A minibinder against a Pogseptimavirus tail protein

Our starting design is a 76-residue minibinder that lays its first strand alongside a strand of the target, with a helix and its third strand making further contacts. The target is a tail protein from Pogseptimavirus, possibly just one domain of it. All the structures and every shift in binding described here come from computation, and no measurement has confirmed them.

The target reads: MSVLDQKTYDIILEEGADFGLRLRLKETELQCTQHPVTGNDENCVEVETPINLTYQEFTGSIADSLEDSATDIGSFTFQKTDAVNGVVDMSLGRAEVTAMLPYAQPTRDKYSPRIRFLGYYDVLVRDTQSDVVTRIMQGKVYFSDGVV

The starting binder reads: MKKKKKIKKIKIEIEGYYDFGKKEISREELKKIIEELKKFFNFKKIIKKNIGGKPVIIFPMEIEFEKEEEEEEEEN

The two are predicted to dock like this:
């Protein structure tokens, strides 16, 4: 089976600010009719169903590399604000953001000298009933020193 | 119970925020921060709010990907 393609979603932290992502998780499915002669799919409609998060446990961390020996920089806090309807908040407090400053490194591949590279993050979800773990987000983490 | 693999799509709608708390941010400083964020994110819309006298930047984004799951039944 081929590996599923997942879009990376890079984030940027702002020194002096709380950071958060409110996530609304949904499953989508095409519902089609079948052509009576050819059997081909017709009149397809995308149906979205909120994912019930009651039995889903979220973790997410930031590390300086993708290797097993990577240094852990920090972890996001998750709060299921509406678990039945698929809503979970992923956040870092401004004190936690500030504490990450020593790990930020200069980068030349971004468009502002105030933007530094911090590391890589992922978000894992464990279904507590099946013990299946899924990575739902990943990407790079950048750090802005704020306005001086 | 029949089982086969099935691909489902997962959509994650994201509403991101930056909350500066009690830090005083001038209108000009906030504008510069928003301009930098636009360079790094493909924002469709940025909403600035004052919540309890504190500036908060809100932006929506969306991620979609496929996840393989076992199917419950197979039909011919």
């Amino acid at each position: 089976m081929s590996v599923l393609d997942q879009k990376t979603y890079d984030i940027i932290l702002e020194e002096g600010a709380d950071f958060g992502l409110r996530l609304r998780l949904k499953e989508t499915e095409l519902q089609c009719t079948q052509h009576p002669v050819t059997g081909n799919d017709e009149n397809c409609v995308e149906v979205e169903t909120p994912i019930n998060l009651t039995y889903q446990e979220f973790t997410g961390s930031i590390a300086d590399s993708l290797e097993d020996s990577a240094t852990d920089i920090g972890s996001f806090t998750f709060q299921k604000t509406d678990a039945v309807n698929g809503v979970v908040d992923m956040s870092l407090g401004r004190a936690e953001v500030t504490a990450m400053l020593p790990y930020a490194q200069p980068t030349r591949d971004k468009y502002s000298p105030r933007i530094r590279f911090l590391g890589y993050y992922d978000v894992l979800v464990r279904d507590t009933q099946s013990d299946v773990v899924t990575r739902i987000m990943q990407g790079k983490v950048y750090f802005s020193d704020g306005v001086v | 119970m029949k089982k086969k693999k099935k691909i489902k799509k997962i959509k994650i709608e994201i509403e991101g925020y930056y909350d500066f708390g009690k830090k005083e941010i001038s209108r000009e400083e906030l504008k510069k921060i928003i301009e930098e964020l636009k360079k790094f994110f493909n924002f469709k819309k940025i909403i600035k709010k004052n919540i309890g006298g504190k500036p908060v930047i809100i932006f929506p984004m969306e991620i979609e990907f496929e996840k393989e799951e076992e199917e419950e039944e197979e039909e011919n």

Backbone hydrogen bonds join binder positions 9 through 19 to the stretch from target Thr28 back to Asp18. Along this seam, binder Ile12 and Ile14 meet hydrophobic side chains, while charged residues form salt bridges. Every change below is made in the binder, on the best design so far.

What happens with Glu15Ser, in the first strand, where the glutamate shares a backbone hydrogen bond with target Arg22? Predicted binding stays about the same, and we keep the starting design. Serine makes the same bond, which suggests that the main chain does the work here.

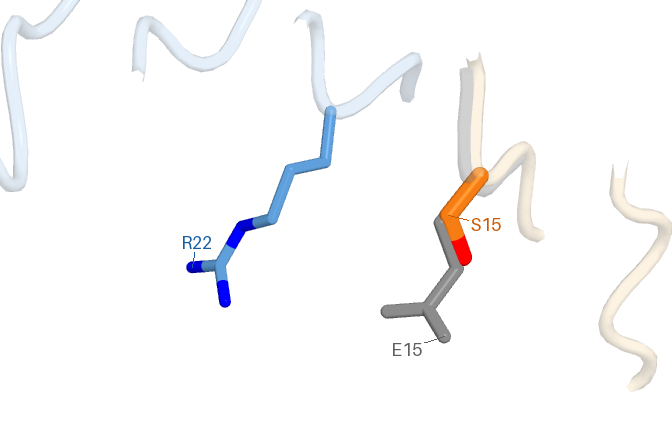
Glu15Ser beside target Arg22, with the old side chain in gray, the new one in orange and target residues in blue. Throughout, dashed lines are the polar contacts of just the one model drawn; the discussion ignores those that don't recur across predictions.

What if Lys9Asp, Gly21Tyr, Glu36Tyr and Lys67Ser arrive together? Lys9 bonds to the backbone of target Thr28, and the helix residue Glu36 has a hydrogen bond to target Ser112 and a salt bridge to Arg114. Gly21 and Lys67 only graze target Arg94 and Thr134, respectively. The modelled interface deteriorates sharply, and the variant is dropped. No reliable binding arrangement emerges. Reversing a charge or removing the salt bridge could be responsible, but we cannot single out a change.

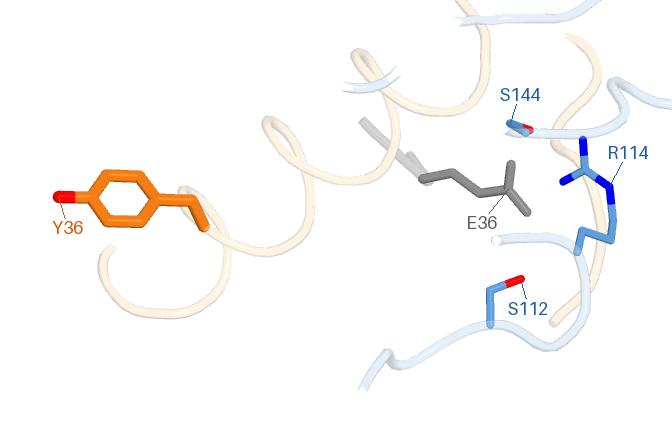
Glu36Tyr, overlaid on the earlier design's pose, with target Ser112, Arg114 and Ser144.

How about Lys9Arg alone, at that same backbone link to target Thr28? This is expected to help, and it becomes the best design so far. The backbone bond is unchanged, so the contacts do not explain the gain. Arginine's longer reach and spread-out positive charge may suit the nearby target Glu46, though no salt bridge is seen.

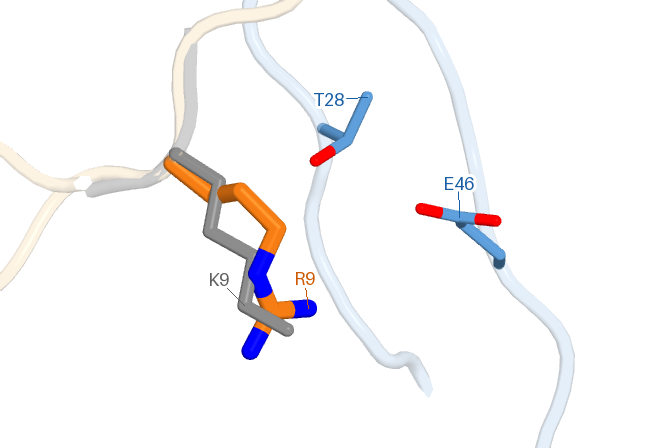
Lys9Arg with target Thr28 and Glu46.

What does Glu13Asp do? This first-strand glutamate bonds to the backbone of target Arg24, packs and forms a salt bridge with Lys26, and lies near the like-charged Glu48. The prediction hardly moves, so Glu13 stays. Aspartate loses the packing but keeps the backbone bond, the salt bridge and the acidic neighbor. Apparently either length of acid can reach the lysine.

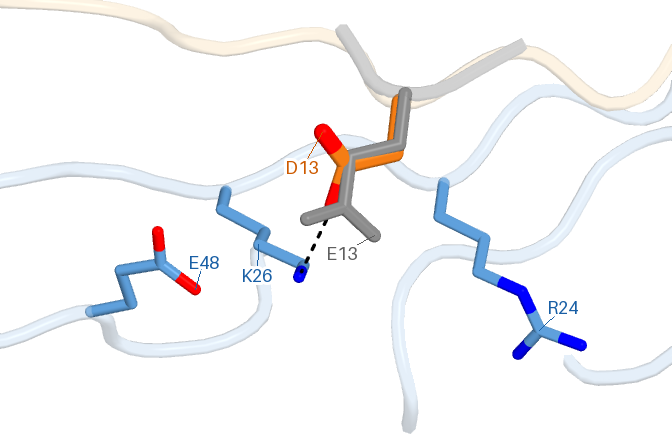
Glu13Asp with target Arg24, Lys26 and Glu48.

Now, what would you expect from Ile14Val with Phe20Tyr? Ile14 rests against target Tyr9, Leu21 and Leu23, and Phe20, at the end of the strand, against target Ala17. The pair makes no real difference to predicted binding and is set aside. Valine keeps the leucines but loses target Tyr9, as does binder Met61, while the new tyrosine touches target Glu14 as well as Ala17. Both changes may be mild, or a loss may offset a gain.

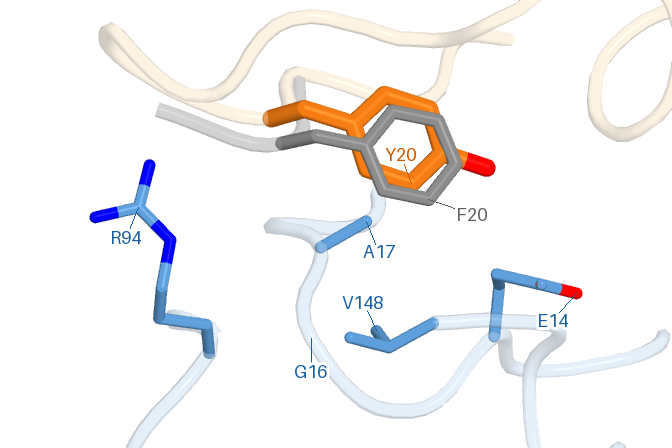
Phe20Tyr with target Glu14, Gly16, Ala17, Arg94 and Val148.

Where do Asp19Leu, Gly21Glu, Gly52Asn and Lys67Ile take us? Asp19 bonds to the backbone of target Asp18, placing two negative charges close together, and also hydrogen-bonds to Arg94. The loop residue Gly21 brushes that arginine, Gly52 has no lasting target contact, and Lys67 in the third strand now packs and hydrogen-bonds with target Thr134. The modelled interface improves, and all four are carried forward. Leu19 keeps the backbone bond to target Asp18 without the repulsion, while Glu21 forms a salt bridge with target Arg94. Ile67 moves to target Met1, and Asn52 stays clear. Better placement of negative charge is a plausible reason, though no change is isolated.

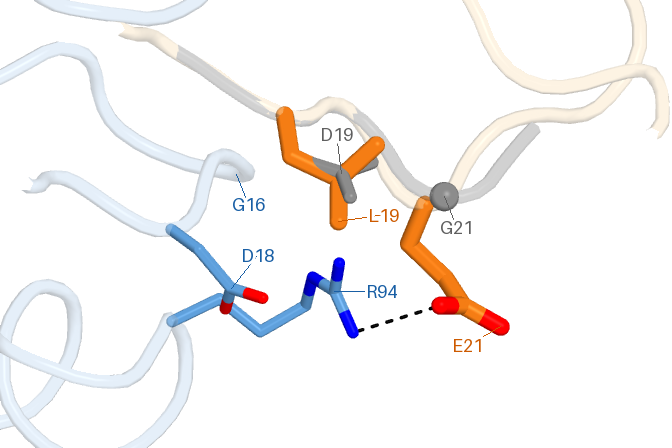
Asp19Leu and Gly21Glu with target Gly16, Asp18 and Arg94.

What if Glu13Asp returns, accompanied by Met61Asp? Glu13 still sits by target Arg24, Lys26 and Glu48, and Met61, in the third strand, leans on target Tyr9. Together they are expected to help, and we keep both. Asp13 holds its backbone bond and salt bridge and is now clear of target Glu48. Asp61 still touches target Tyr9, and in later models hydrogen-bonds to it. Since Glu13Asp alone was neutral, position 61 may matter more, but that comparison used an earlier design.

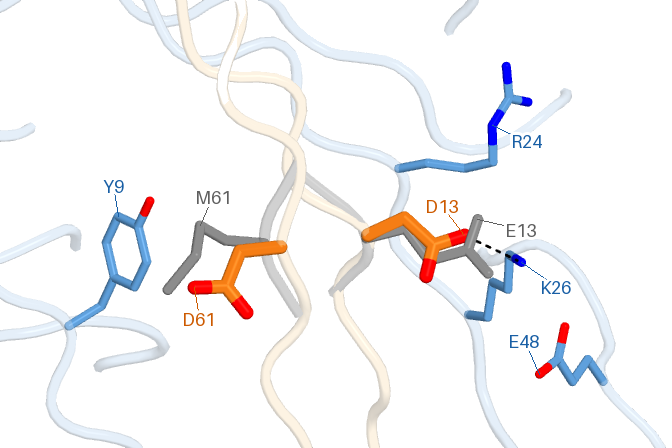
Glu13Asp and Met61Asp with target Tyr9, Arg24, Lys26 and Glu48.

How does the seam respond to Ile12Leu with Ile14Arg? Binder Ile12 contacts target Leu23, Leu25 and Ile136, and Ile14 contacts target Tyr9, Leu21 and Leu23. This is expected to hurt badly, and the isoleucines stay. The variant finds no dependable placement on the target. Arginine is the likelier cause, since burying a charge among hydrophobic groups is costly, although leucine also favors a strand less than isoleucine does.

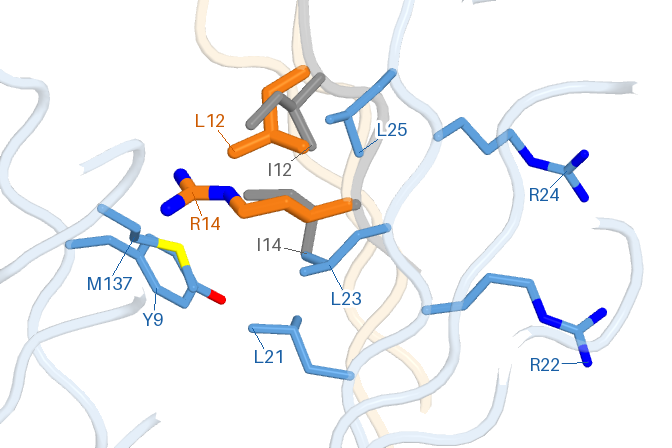
Ile12Leu and Ile14Arg with target Tyr9, Leu21, Leu23, Leu25 and Met137.

What comes of Glu24Lys, a charge reversal at a loop residue that only skims target Gly16 and Arg94? Modelled binding is much as before, and the change is not kept. The lysine makes no persistent contact with the target, so this position is probably too peripheral for its charge to count.

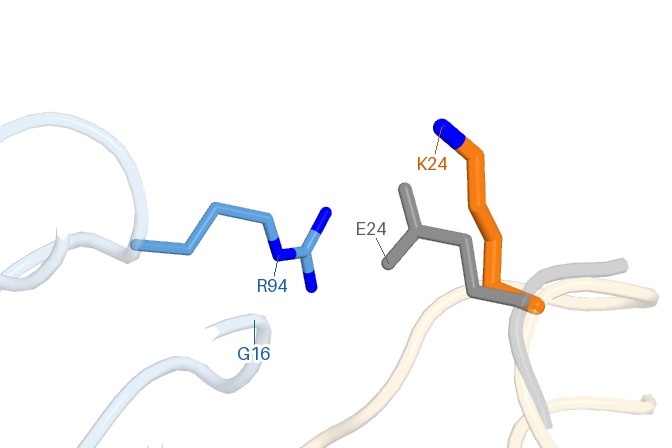
Glu24Lys with target Gly16 and Arg94.

And Ile12Val with Glu64Leu? Binder Ile12 lies against target Leu23, Leu25 and Ile136, while Glu64 in the third strand sits near another acid, target Glu46. The prediction comes out about level, leaving the best design so far in place. Valine keeps both leucines but no longer reaches target Ile136, and Leu64 just brushes target Lys7 and Thr28. Relief from repulsion may balance the lost packing, or neither may matter much.

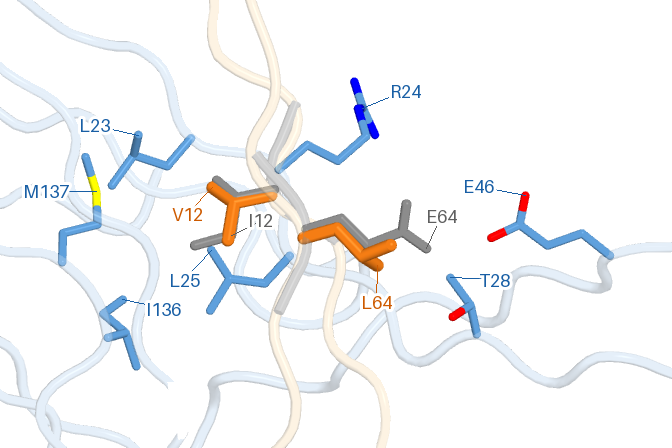
Ile12Val and Glu64Leu with target Leu23, Leu25, Thr28, Glu46 and Ile136.

What do you make of Lys22Asp with Phe40Gly? Lys22, in a loop, has no regular partner on the target, whereas Phe40, at the end of the helix, packs against target Ser112 and Ile115. The modelled interface improves, and this is the new best design so far. Gly40 makes a backbone hydrogen bond to target Lys110, binder Lys39 settles against target Ser112, and binder Glu29 and Glu36 meet target Val148 and Val147. Asp22 lightly touches target Arg94, while binder Glu21 loses its salt bridge there. Removing the ring may let the helix reseat, though the more negative loop could also contribute.

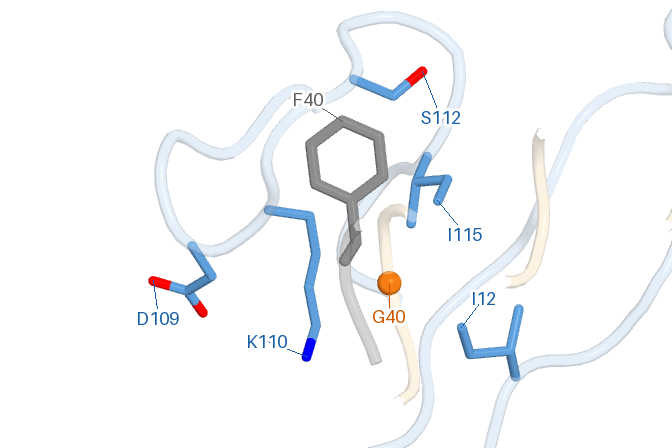
Phe40Gly with target Ile12, Asp109, Lys110, Ser112 and Ile115.

What follows from Glu15Gln with Glu29Ala? Binder Glu15 has its backbone bond to target Arg22, and binder Glu29, on the helix, touches target Val148. Predicted binding is essentially unchanged, so neither is adopted. Glutamine preserves the bond, alanine only grazes target Val147, and the salt bridge from binder Glu21 to target Arg94 returns. Neither replaced glutamate appears essential.

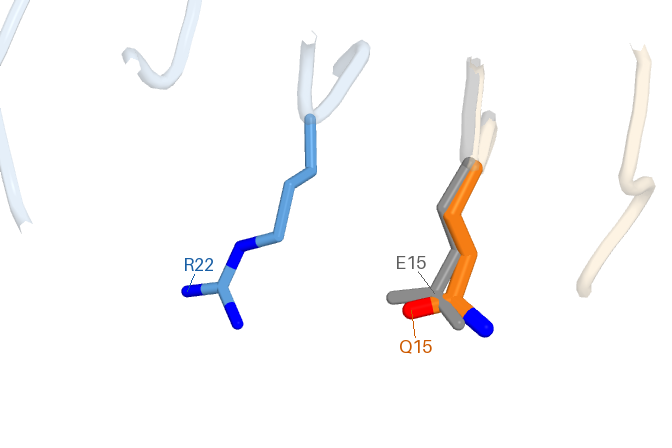
Glu15Gln with target Arg22.

Suppose instead we pair Glu15Met with Leu37Ala: what then? Binder Glu15 again starts from its bond to target Arg22, and Leu37, on the helix, packs against target Ile12. Here the modelled interface deteriorates greatly, and we discard the variant. Methionine keeps the backbone bond, but alanine scarcely reaches target Ile12, and binder Glu36 and Lys39 lose their packing on target Val147 and Ser112. Since position 15 accepted serine and glutamine, suspicion falls on the loss of Leu37, which may seat the helix. Methionine is not tested alone, however.

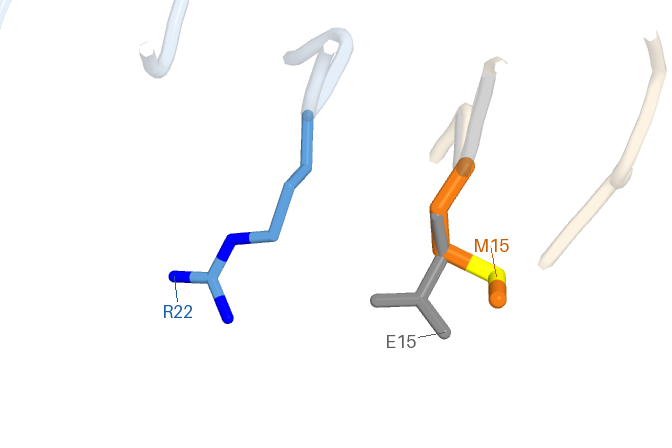
Glu15Met with target Arg22.

What about Lys49Glu, in the second strand, where the lysine has no consistent contact with the target? It is expected neither to help nor to hurt, and Lys49 remains. The glutamate finds no partner either, as we might expect away from the interface.

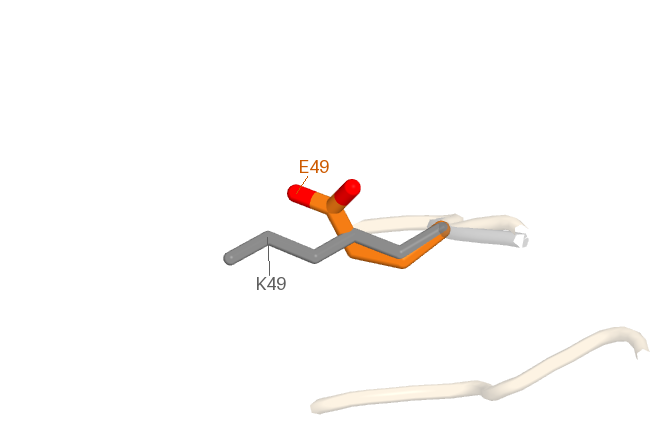
Lys49Glu, with no target residue near enough to be drawn.

How do Leu19Val and Phe65Trp fare? Leu19 packs against target Asp18 and bonds to its backbone, while Phe65, in the third strand, sits among target Leu4, Lys7 and Ile136. The pair is expected to hurt and is not taken up. Valine keeps the leucine's contacts, but tryptophan trades target Leu4 for Gln6. Binder Ile12 also loses target Ile136 while gaining Met137, and binder Asp61 loses its hydrogen bond to target Tyr9. The larger ring may be displacing its neighbors, though valine could share the blame.

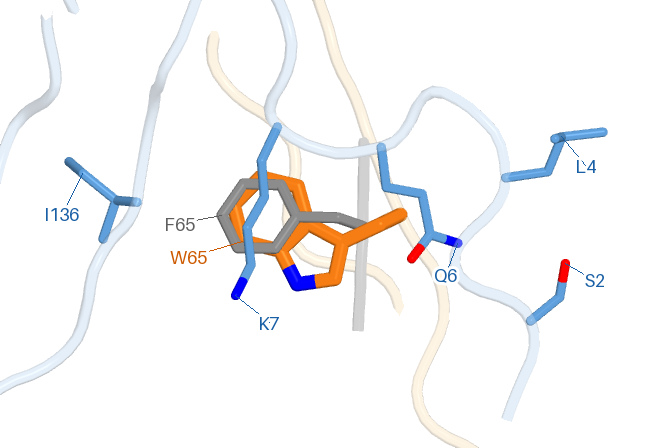
Phe65Trp with target Ser2, Leu4, Gln6, Lys7 and Ile136.

What would Phe20Glu with Glu21Asp do? Phe20 covers target Glu14 and Ala17, and Glu21 lies near the like-charged target Asp18. Predicted binding falls steeply, and both changes are rejected. No trustworthy bound structure is found. An acid at position 20 would plausibly lose the ring's packing and repel target Glu14, whereas tyrosine kept the ring and was tolerated. The shorter acid at position 21 may contribute too.

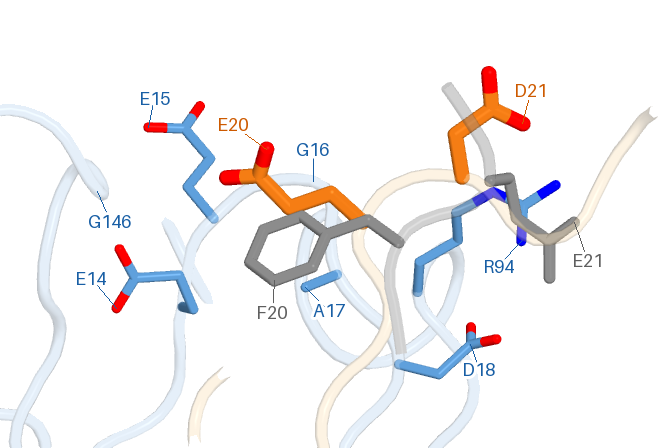
Phe20Glu and Glu21Asp with target Glu14, Glu15, Ala17, Asp18 and Arg94.

The best design overall carries Lys9Arg, Glu13Asp, Asp19Leu, Gly21Glu, Lys22Asp, Phe40Gly, Gly52Asn, Met61Asp and Lys67Ile. It is predicted to bind far better than the starting design, and its interface is modelled with confidence.

Its sequence is: MKKKKKIKRIKIDIEGYYLFEDKEISREELKKIIEELKKGFNFKKIIKKNINGKPVIIFPDEIEFEIEEEEEEEEN

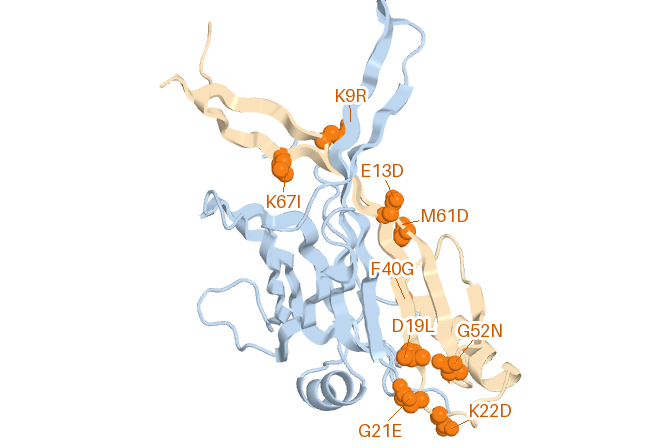
The whole final complex, with the target in pale blue, the binder in pale orange and side chains that differ from the start as orange spheres.

So what does this target want from a binder? The predictions favor a strand paired with the target's backbone from Asp18 to Thr28, with branched hydrophobic side chains at binder positions 12 and 14 facing target Leu21, Leu23 and Leu25. Along that strand they favor arginine at 9, an acid at 13 for target Lys26, and an aromatic ring at 20, while position 15 accepts several polar residues. Beyond it, they favor keeping leucine at 37 against target Ile12 and phenylalanine at 65 against target Ile136. Leucine at 19, glycine at 40 and aspartate at 61 are favored too, though each arrived with other changes.

The things to avoid are likewise inferred from combined changes: a charge at binder position 14, an acid at 9 or 20, tyrosine in place of the acid at 36, a much smaller side chain at 37, and a bulkier ring at 65. Reversing charges at positions that scarcely meet the target, such as 24 and 49, is expected to do little.